# Binding at the catalytic cleft of an Actinomycetota serine protease

A serine marks this site: the target is a serine protease from Actinomycetota, and such enzymes use that residue to cut peptide bonds. Every structure and every effect on binding below is a computed guess, presumably reasonable, but never measured.

Target: MQTYTAGAQCTANFVFTDATDVYIGQAAHCSGTGGATETNGCLAGSLPLGTPVNVNGASKPGIMVYNSWLTMQAAGETNPDACQYNDLALIKLDPADHAKVNPSVPTYGGPVGVGDATAAGETVYSYGNSSLRGGVALLSPKTGVSLGTNANGWNHPVYTVSPGVPGDSGSAFLDKDGKAIGVLSTLALAPLPLSNGVSDLDHMLDYLLSHGGPNVQLANGTEAFTPKLIGLIPLGL

Starting binder, a 74-residue minibinder: VRLDFDGTDSADDFIDILRYLFDYYDETGDEEEAREAAEELLDDSDFSDDIKEFMREVFESYMSGDEDYDNFYI

In silico complex, binder last:
């Protein structure tokens, strides 16, 4: 599902709910005002809370009510792993759009809960809606491997057959069991050229909940997790 | 080599151009020739100016090997 924040195109990741409201996640850098290499969320500029976010399929814009960069900056955060990798925003949906939301990851189903660390060589699954894919749904599913969780649990470096490109940011990543492990944040040159950085969801949610964010929980998918090896096997097989 | 940059293949073209440029630089070790190759491929593409500039930044960082500039928000 595509989002647009001041003209910047990203991909929505997961659905989050509290007692009254429905939120979608995107990467915090989707409202960033700096360059692509300004990857320190404790220093990088962002649009303010209250910024409208257009969500494809929604009848009204959502509102950014949480941004991990703005939260870290207000808290005076200095942990280098959090500064580098905490990359989550919550977009509160208009009540008119609550019933339209499907919390399932396209193609794969799930999530079935919040994941943890990923082992090197573990299969991962994602769905990205970059405008560079021309709206062709067959190009959006991703299968690949984790290169092993690093940064004290904050980052999952991943390598997919079709690497994440501009506009895929925020894409949901699932582990081998269909658990939500994180959100696509970066294109990386290390550990492998054209690998991706996936920011760990468990750490980002713990930060949100301990720093005055909405009291949300991950909504599980309504469709069963069905792992498929798309991109590792020729189409139709 | 000519690449086809129609709208349905733009993500594949983005990746293919960067892989080609990485391999070109790895084989030649010549930054000036590699920048000329990059400009030729990007000029032939249908990418926006913002995407072209992003790809230039990624390739410059690849050639420099600077660890401080090896991650790019997407």
């Amino acid at each position: 599902m595509q989002t647009y924040t001041a003209g910047a195109q990203c991909t929505a990741n997961f659905v989050f709910t509290d007692a009254t409201d429905v939120y979608i996640g995107q990467a915090a850098h989707c409202s960033g005002t700096g360059g692509a290499t300004e990857t320190n969320g404790c220093l990088a500029g962002s649009l303010p809370l209250g910024t409208p976010v257009n969500v494809n399929g929604a009848s009204k814009p959502g509102i950014m009510v949480y941004n991990s960069w703005l939260t870290m900056q207000a808290a005076g955060e200095t942990n280098p792993d959090a500064c580098q990798y905490n990359d989550l925003a919550l977009i509160k949906l208009d009540p008119a759009d609550h019933a339209k939301v499907n919390p399932s990851v396209p193609t794969y189903g799930g999530p079935v809960g919040v994941g943890d660390a990923t082992a090197a060589g573990e299969t991962v699954y994602s769905y990205g809606n970059s405008s560079l894919r021309g709206g062709v749904a067959l190009l959006s599913p991703k299968t690949g491997v984790s290169l092993g969780t690093n940064a004290n649990g904050w980052n999952h470096p991943v390598y997919t057959v079709s690497p994440g490109v501009p506009g895929d940011s925020g894409s949901a990543f699932l582990d081998k069991d269909g658990k939500a492990i994180g959100v696509l944040s970066t294109l990386a040159l290390a550990p492998l050229p054209l690998s991706n950085g996936v920011s760990d969801l468990d750490h980002m949610l713990d930060y949100l909940l301990s720093h005055g964010g909405p009291n949300v929980q991950l909504a599980n998918g309504t469709e069963a997790f069905t792992p498929k090896l798309i991109g590792l096997i020729p189409l139709g097989l | 080599v000519r690449l086809d940059f129609d709208g349905t293949d733009s993500a594949d073209d983005f990746i293919d151009i960067l892989r080609y440029l990485f391999d070109y630089y790895d084989e030649t070790g010549d930054e000036e020739e590699a920048r000329e190759a990059a400009e030729e491929l990007l000029d032939d593409s249908d990418f926006s100016d913002d995407i072209k500039e992003f790809m230039r930044e990624v390739f410059e960082s690849y050639m420099s090997g600077d660890e401080d500039y090896d991650n790019f928000y997407i």

The binder's C-terminal tail, D70 to I74, lay in the cleft, hydrogen-bonding to the target's backbone and reaching its serine, S169. Binder helices 1 and 3 covered a nonpolar surface that included target V165, P166, L187, L189 and L194. This design was the first baseline, and mutations were carried forward only when a design beat the baseline.

## The tail and the helical face

Under S10K, S61R and Y73W, predicted binding was worse. In the tail, W73 kept the tyrosine's packing against target H29 and W69 and reached target D87 and S185, while a hydrogen bond moved from the backbone of target T39 to E38. K10, in the loop before helix 1, added a backbone bond to target L132, and R61 in helix 3 still only grazed target L189. These added contacts did not explain the loss.

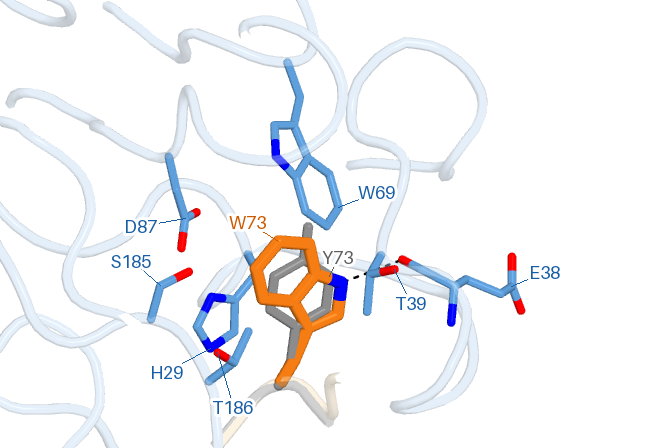
Y73W near target H29, W69 and D87, with the old side chain gray, the new one orange and target residues blue. The close-ups each come from a single predicted structure, whose polar contacts are dashed; the text counts only contacts that most of the models share.

Were the binder to take on F14Y, R19S and F72L, the predicted result would be a large loss of binding. In helix 1, Y14 held target V165 but lost P166 and L187, perhaps because a hydroxyl suited that greasy patch poorly. The short S19 gave up the arginine's hydrogen bond to target Y159. L72 kept the tail's contacts with target T37, L187 and L189, although neighbouring N71 lost its bond to target T186.

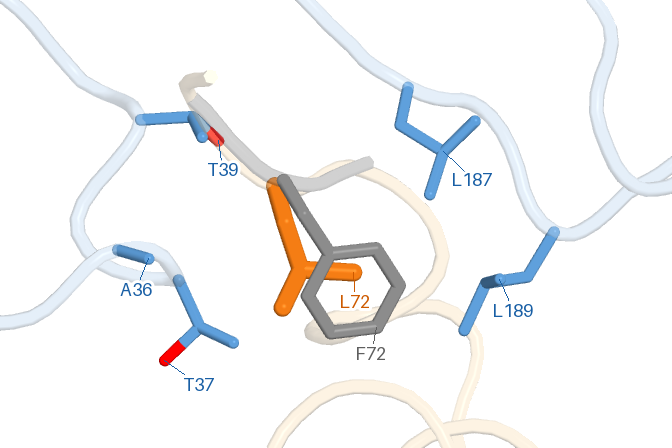
F72L beside target T37, L187 and L189.

With F22Y, Y62D and I74F in place, the binder fell far below the baseline in predicted binding, and no reliable complex emerged. F22 in helix 1 and Y62 in helix 3 had both covered target L189 and P193, where an aspartate's charge would be unwelcome. I74 had nestled among target V165, P166, L184 and L187, a space a phenyl ring may have overfilled.

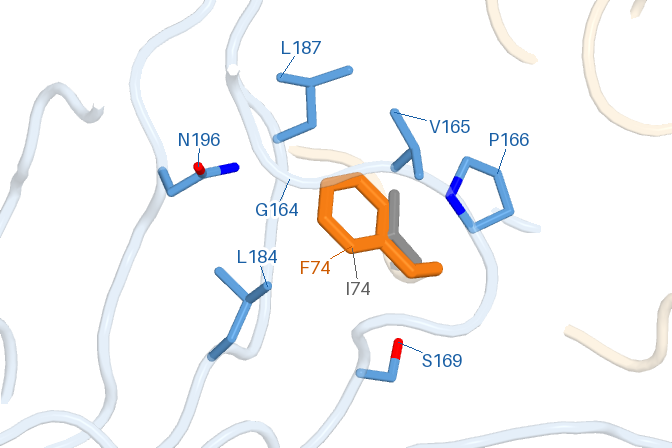
I74F among target V165, P166, S169 and L184.

The predicted outcome of I15W, F22R and F54L was a steep loss, with no trustworthy placement on the target. I15 in helix 1 had rested on target P163, V165 and L194, and F54 in helix 3 on target A36, P166 and L187. Extra bulk at 15, charge at 22 and a smaller side chain at 54 could each have disturbed this nonpolar face.

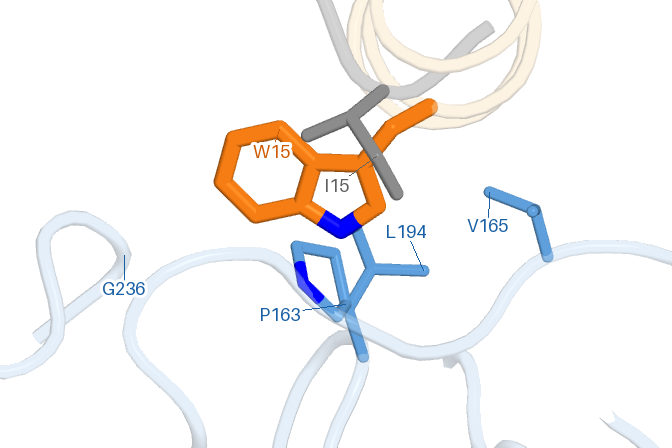
I15W near target P163, V165 and L194.

Under S10T, D70A and N71E, predicted binding was essentially unaffected. A70 retained the bond to target L189, which used only backbone atoms. E71 traded a hydrogen bond to target T186 for bonds to Q84 and Y85, and T10 swapped packing on target L132 for a backbone bond to it.

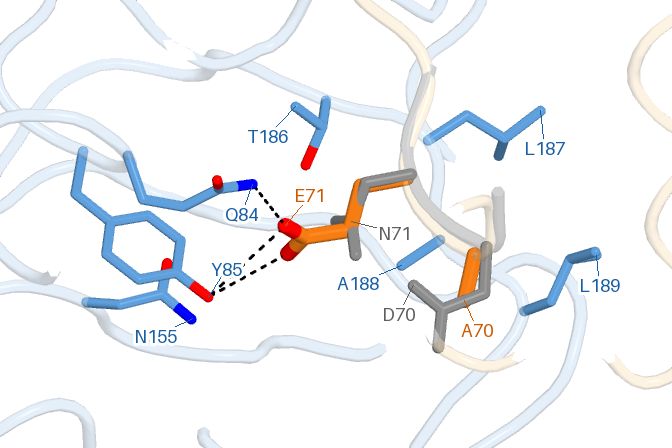
N71E and D70A near target Q84, Y85, T186 and L189.

Had the binder taken on F54H, E57A and F72I, the model foresaw a severe loss of binding; it found no dependable pose. Histidine put a polar ring where F54 had met target P166 and L187. Isoleucine's branching near the backbone may have hindered the tail's pairing with target L187. E57 in helix 3 had only brushed target A36, making it a less likely cause.

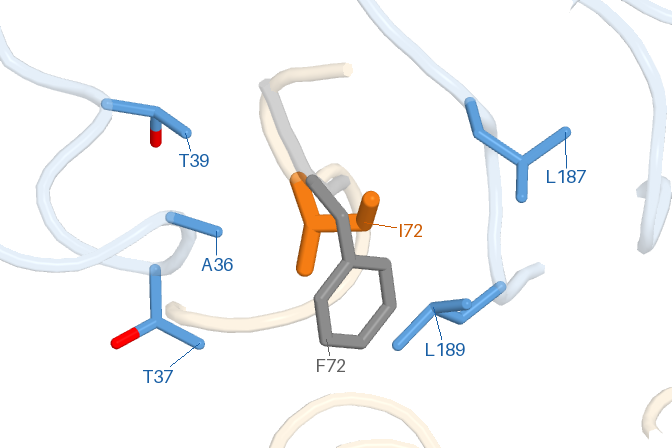
F72I beside target T37, L187 and L189.

With S10I, S61Y and Y73S in place, the binder was predicted to underperform the baseline. S73 kept the backbone bond to target A36 and packing on H29, but lost the tyrosine's other contacts, including target T39 and W69. That retreat may have outweighed a new backbone bond from I10 to target L132 and the packing of Y61 on target T37.

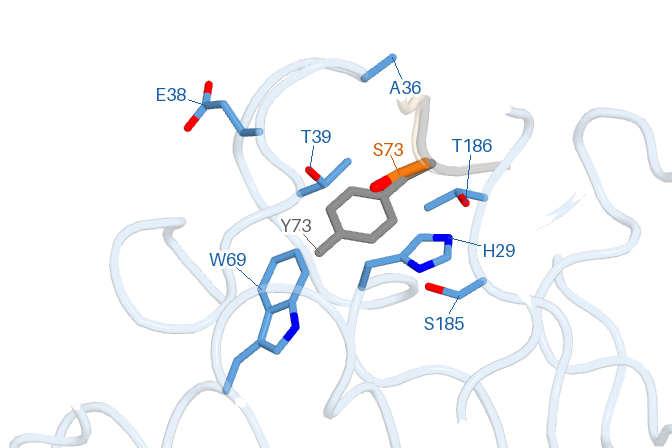
Y73S near target H29, A36, T39 and W69.

The outcome of R19Q, Y73H and I74Q was a large predicted loss, and the binder could not be placed with confidence. Glutamine brought a polar amide to the largely nonpolar pocket that had held I74, a plausible cause. The simultaneous changes to R19's link with target Y159 and Y73's packing on target H29 left the blame uncertain.

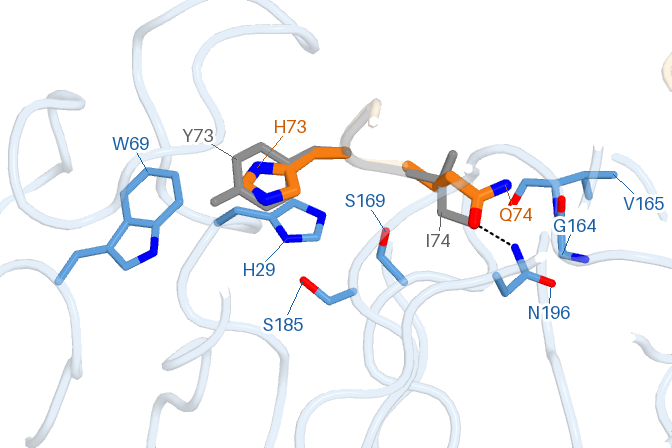
I74Q and Y73H near target H29, W69, V165 and S169.

Under F14L, Y62I and F72S, predicted binding was far worse, again without a credible complex. Each mutation removed an aromatic ring: F14 from target V165, P166 and L187, Y62 from target L189 and P193, and F72 from target T37 and L189. The smaller replacements probably left too much of that surface uncovered.

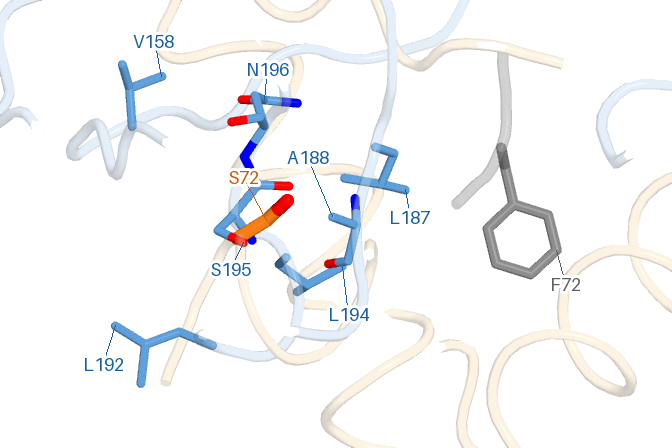
F72S, with the variant laid onto the earlier design's pose, near target L187, A188 and L194.

## The N-terminal loop and the helices

Were the binder to adopt L3F, F5L and S61F, the predicted result would be an improvement in binding. Positions 3 and 5, in the N-terminal loop, had made no stable contact. Now F3 lay on target P166, L5 met target Q9, S131, L132 and P166, and V1 formed backbone bonds with target H29 and G32. F61 only skimmed target T37 and L189, and I74 lost its backbone bond to target S185. The newly engaged loop seemed the likeliest source of the gain, though no mutation was isolated. This design became the baseline.

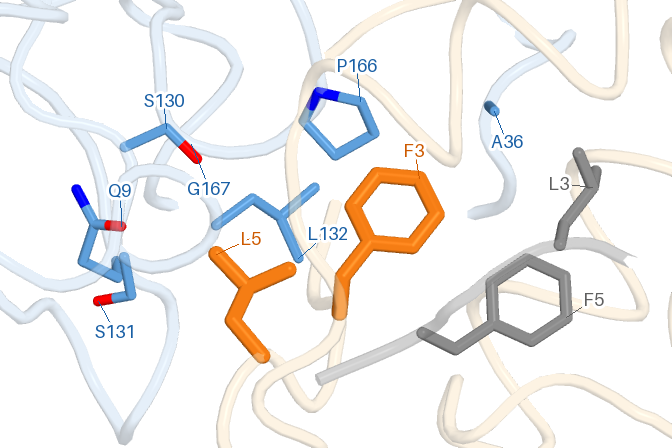
F5L and L3F near target Q9, L132 and P166, with the old binder laid onto the new pose.

With I15M, E57F and F61V in place, the binder trailed the new baseline in predicted binding. M15 kept the isoleucine's partners, F57 touched target T37 as the glutamate now did, and V61 settled against target L189. The losses lay elsewhere, possibly through a shift in fit: V1's packing on target H29, R19's bond to target Y159 and F54's contact with target L187.

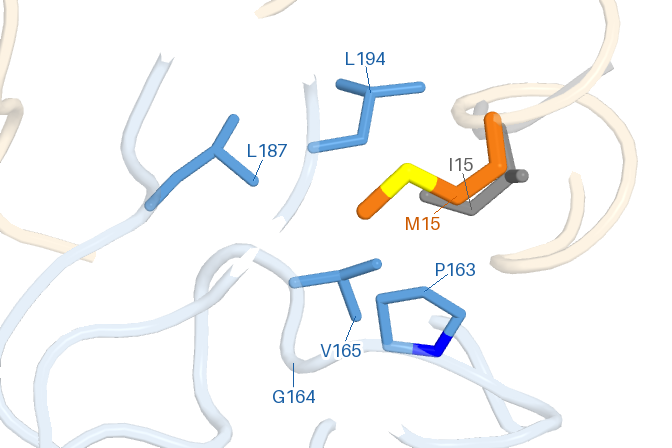
I15M beside target P163, V165 and L194.

The predicted outcome of R19H, F22M and E57D was little change. H19 stayed against target L194 without bonding to Y159, and the shorter D57 let go of target T37. M22 lost target L189 but still covered P193 and L194, suggesting that a flexible nonpolar chain could replace this ring and that the bond from 19 was dispensable.

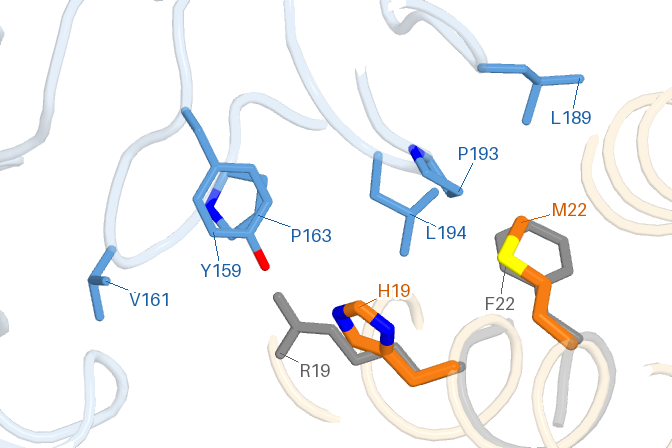
F22M and R19H near target Y159, L189, P193 and L194.

Under V1Q, D9G and Y73N, predicted binding was better, and all three mutations entered the baseline. Q1 left target H29 and G32 to lie on G35 and A36, hydrogen-bonding to the latter's backbone. N73 gave up target W69 but kept H29, A36 and T39, and bonded to the backbone of target E38. Loop residue G9, like the aspartate, scarcely met target L132, and L5 lost target S131. The amides may have suited this stretch of exposed target backbone, but the credit could not be divided.

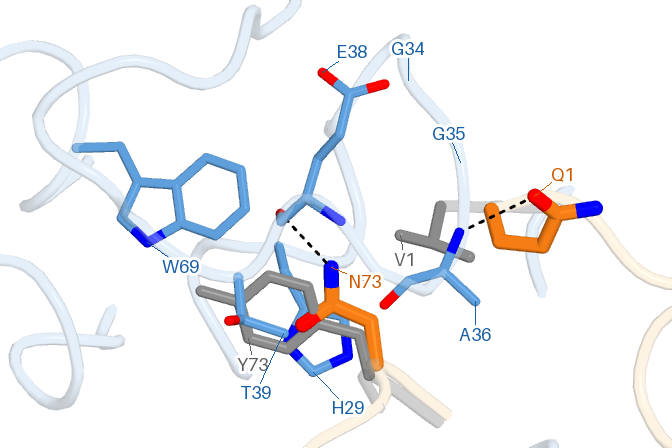
Y73N and V1Q near target H29, G35, A36 and E38.

## The rim of the interface

Were the binder to carry S10T, I15V and D70N, no real change in binding would be expected. The shorter V15 kept target P163 but lost V165, apparently at little cost. T10, like the serine in this baseline, only brushed target L132, and N70 preserved the backbone bond to target L189.

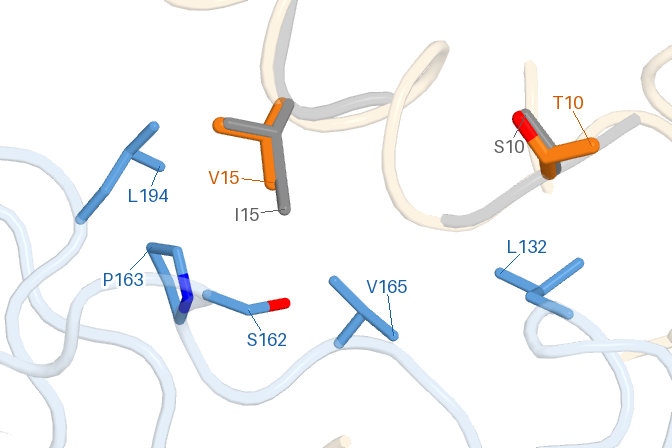
I15V and S10T near target L132, P163 and V165.

With S10T, A37L and D70N in place, the binder roughly matched the baseline in predicted binding. Position 37, in helix 2, had no lasting target contact as alanine or leucine. T10 stayed marginal, and N70 added packing on target L189 without evident benefit.

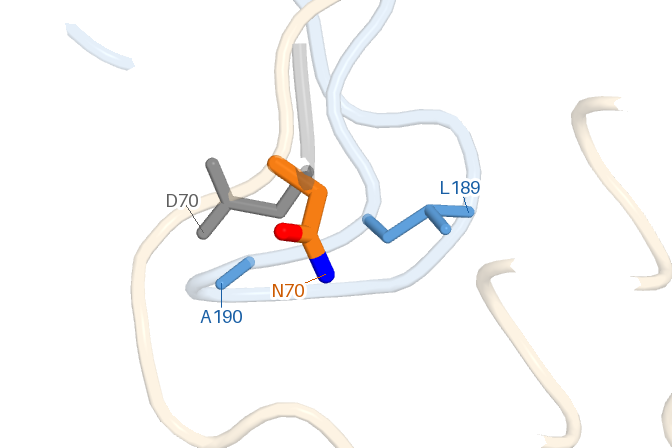
D70N beside target L189 and A190.

The outcome of E39D, D70N and N71E for predicted binding was about neutral. Binder position 39, also in helix 2, stayed off the target, and N70 kept its backbone bond. E71 held the hydrogen bond to target T186, added bonds to Q84 and Y85, and packed on Y85 and A188. Such polar contacts may only have repaid the cost of shedding water.

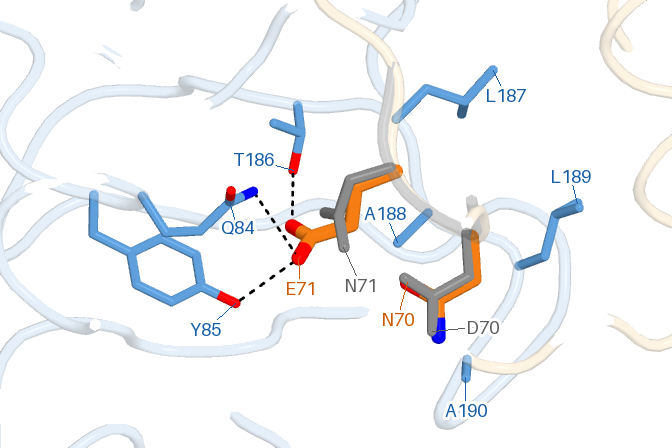
N71E and D70N near target Q84, Y85, T186 and L189.

Under I15V, A37L and F61A, predicted binding was much the same. V15 again lost target V165, and L37 remained clear of the target. A61 gave up the ring's packing on target T37 and merely grazed L189, suggesting that F61 contributed little.

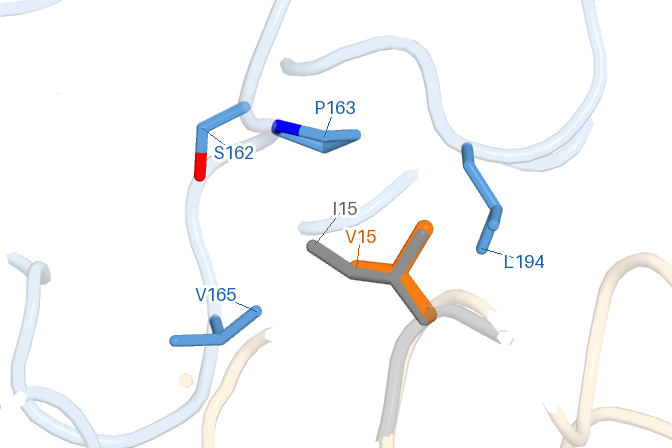
I15V near target P163, V165 and L194.

## The whole complex

The best design carried V1Q, L3F, F5L, D9G, S61F and Y73N. It was predicted to bind better than the start, with a confidently modelled interface.

Final binder: QRFDLDGTGSADDFIDILRYLFDYYDETGDEEEAREAAEELLDDSDFSDDIKEFMREVFEFYMSGDEDYDNFNI

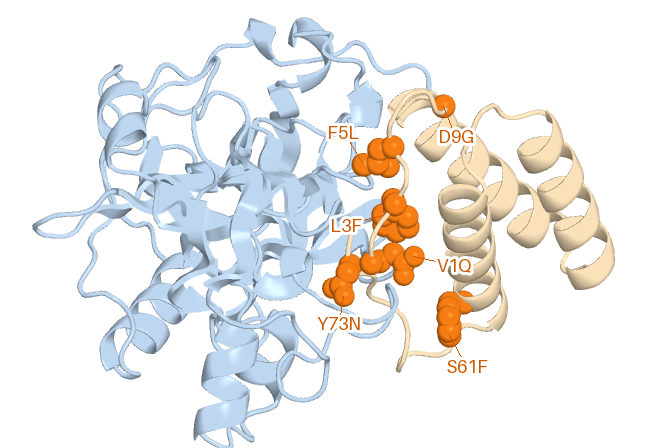
The whole final complex, with the target pale blue, the binder pale orange and side chains that differ from the start as orange spheres.

## What the target wants

The predictions favored a tail whose backbone bonded to target A36, G167, S169, L187 and L189, with phenylalanine at binder position 72 and isoleucine at 74. They also favored aromatic F14, F54 and Y62 over the nonpolar surface running from target V165 and P166 to L189 and P193. Every design that altered one of these five side chains fared far worse, although always alongside other mutations.

The favored N-terminal loop placed nonpolar F3 and L5 on target P166, with amide side chains at binder positions 1 and 73 beside target A36. Designs with tryptophan, serine or histidine at 73 all lost ground. Position 15 accepted isoleucine or valine, and 22 phenylalanine or methionine. Positions 10, 19, 37, 39, 57, 61, 70 and 71 each tolerated some substitution, and extra contacts at 70 and 71 brought no clear gain.

The predictions argued against charged or polar replacements on the nonpolar face, shrinking its central rings, and bulky rings at 15 or 74.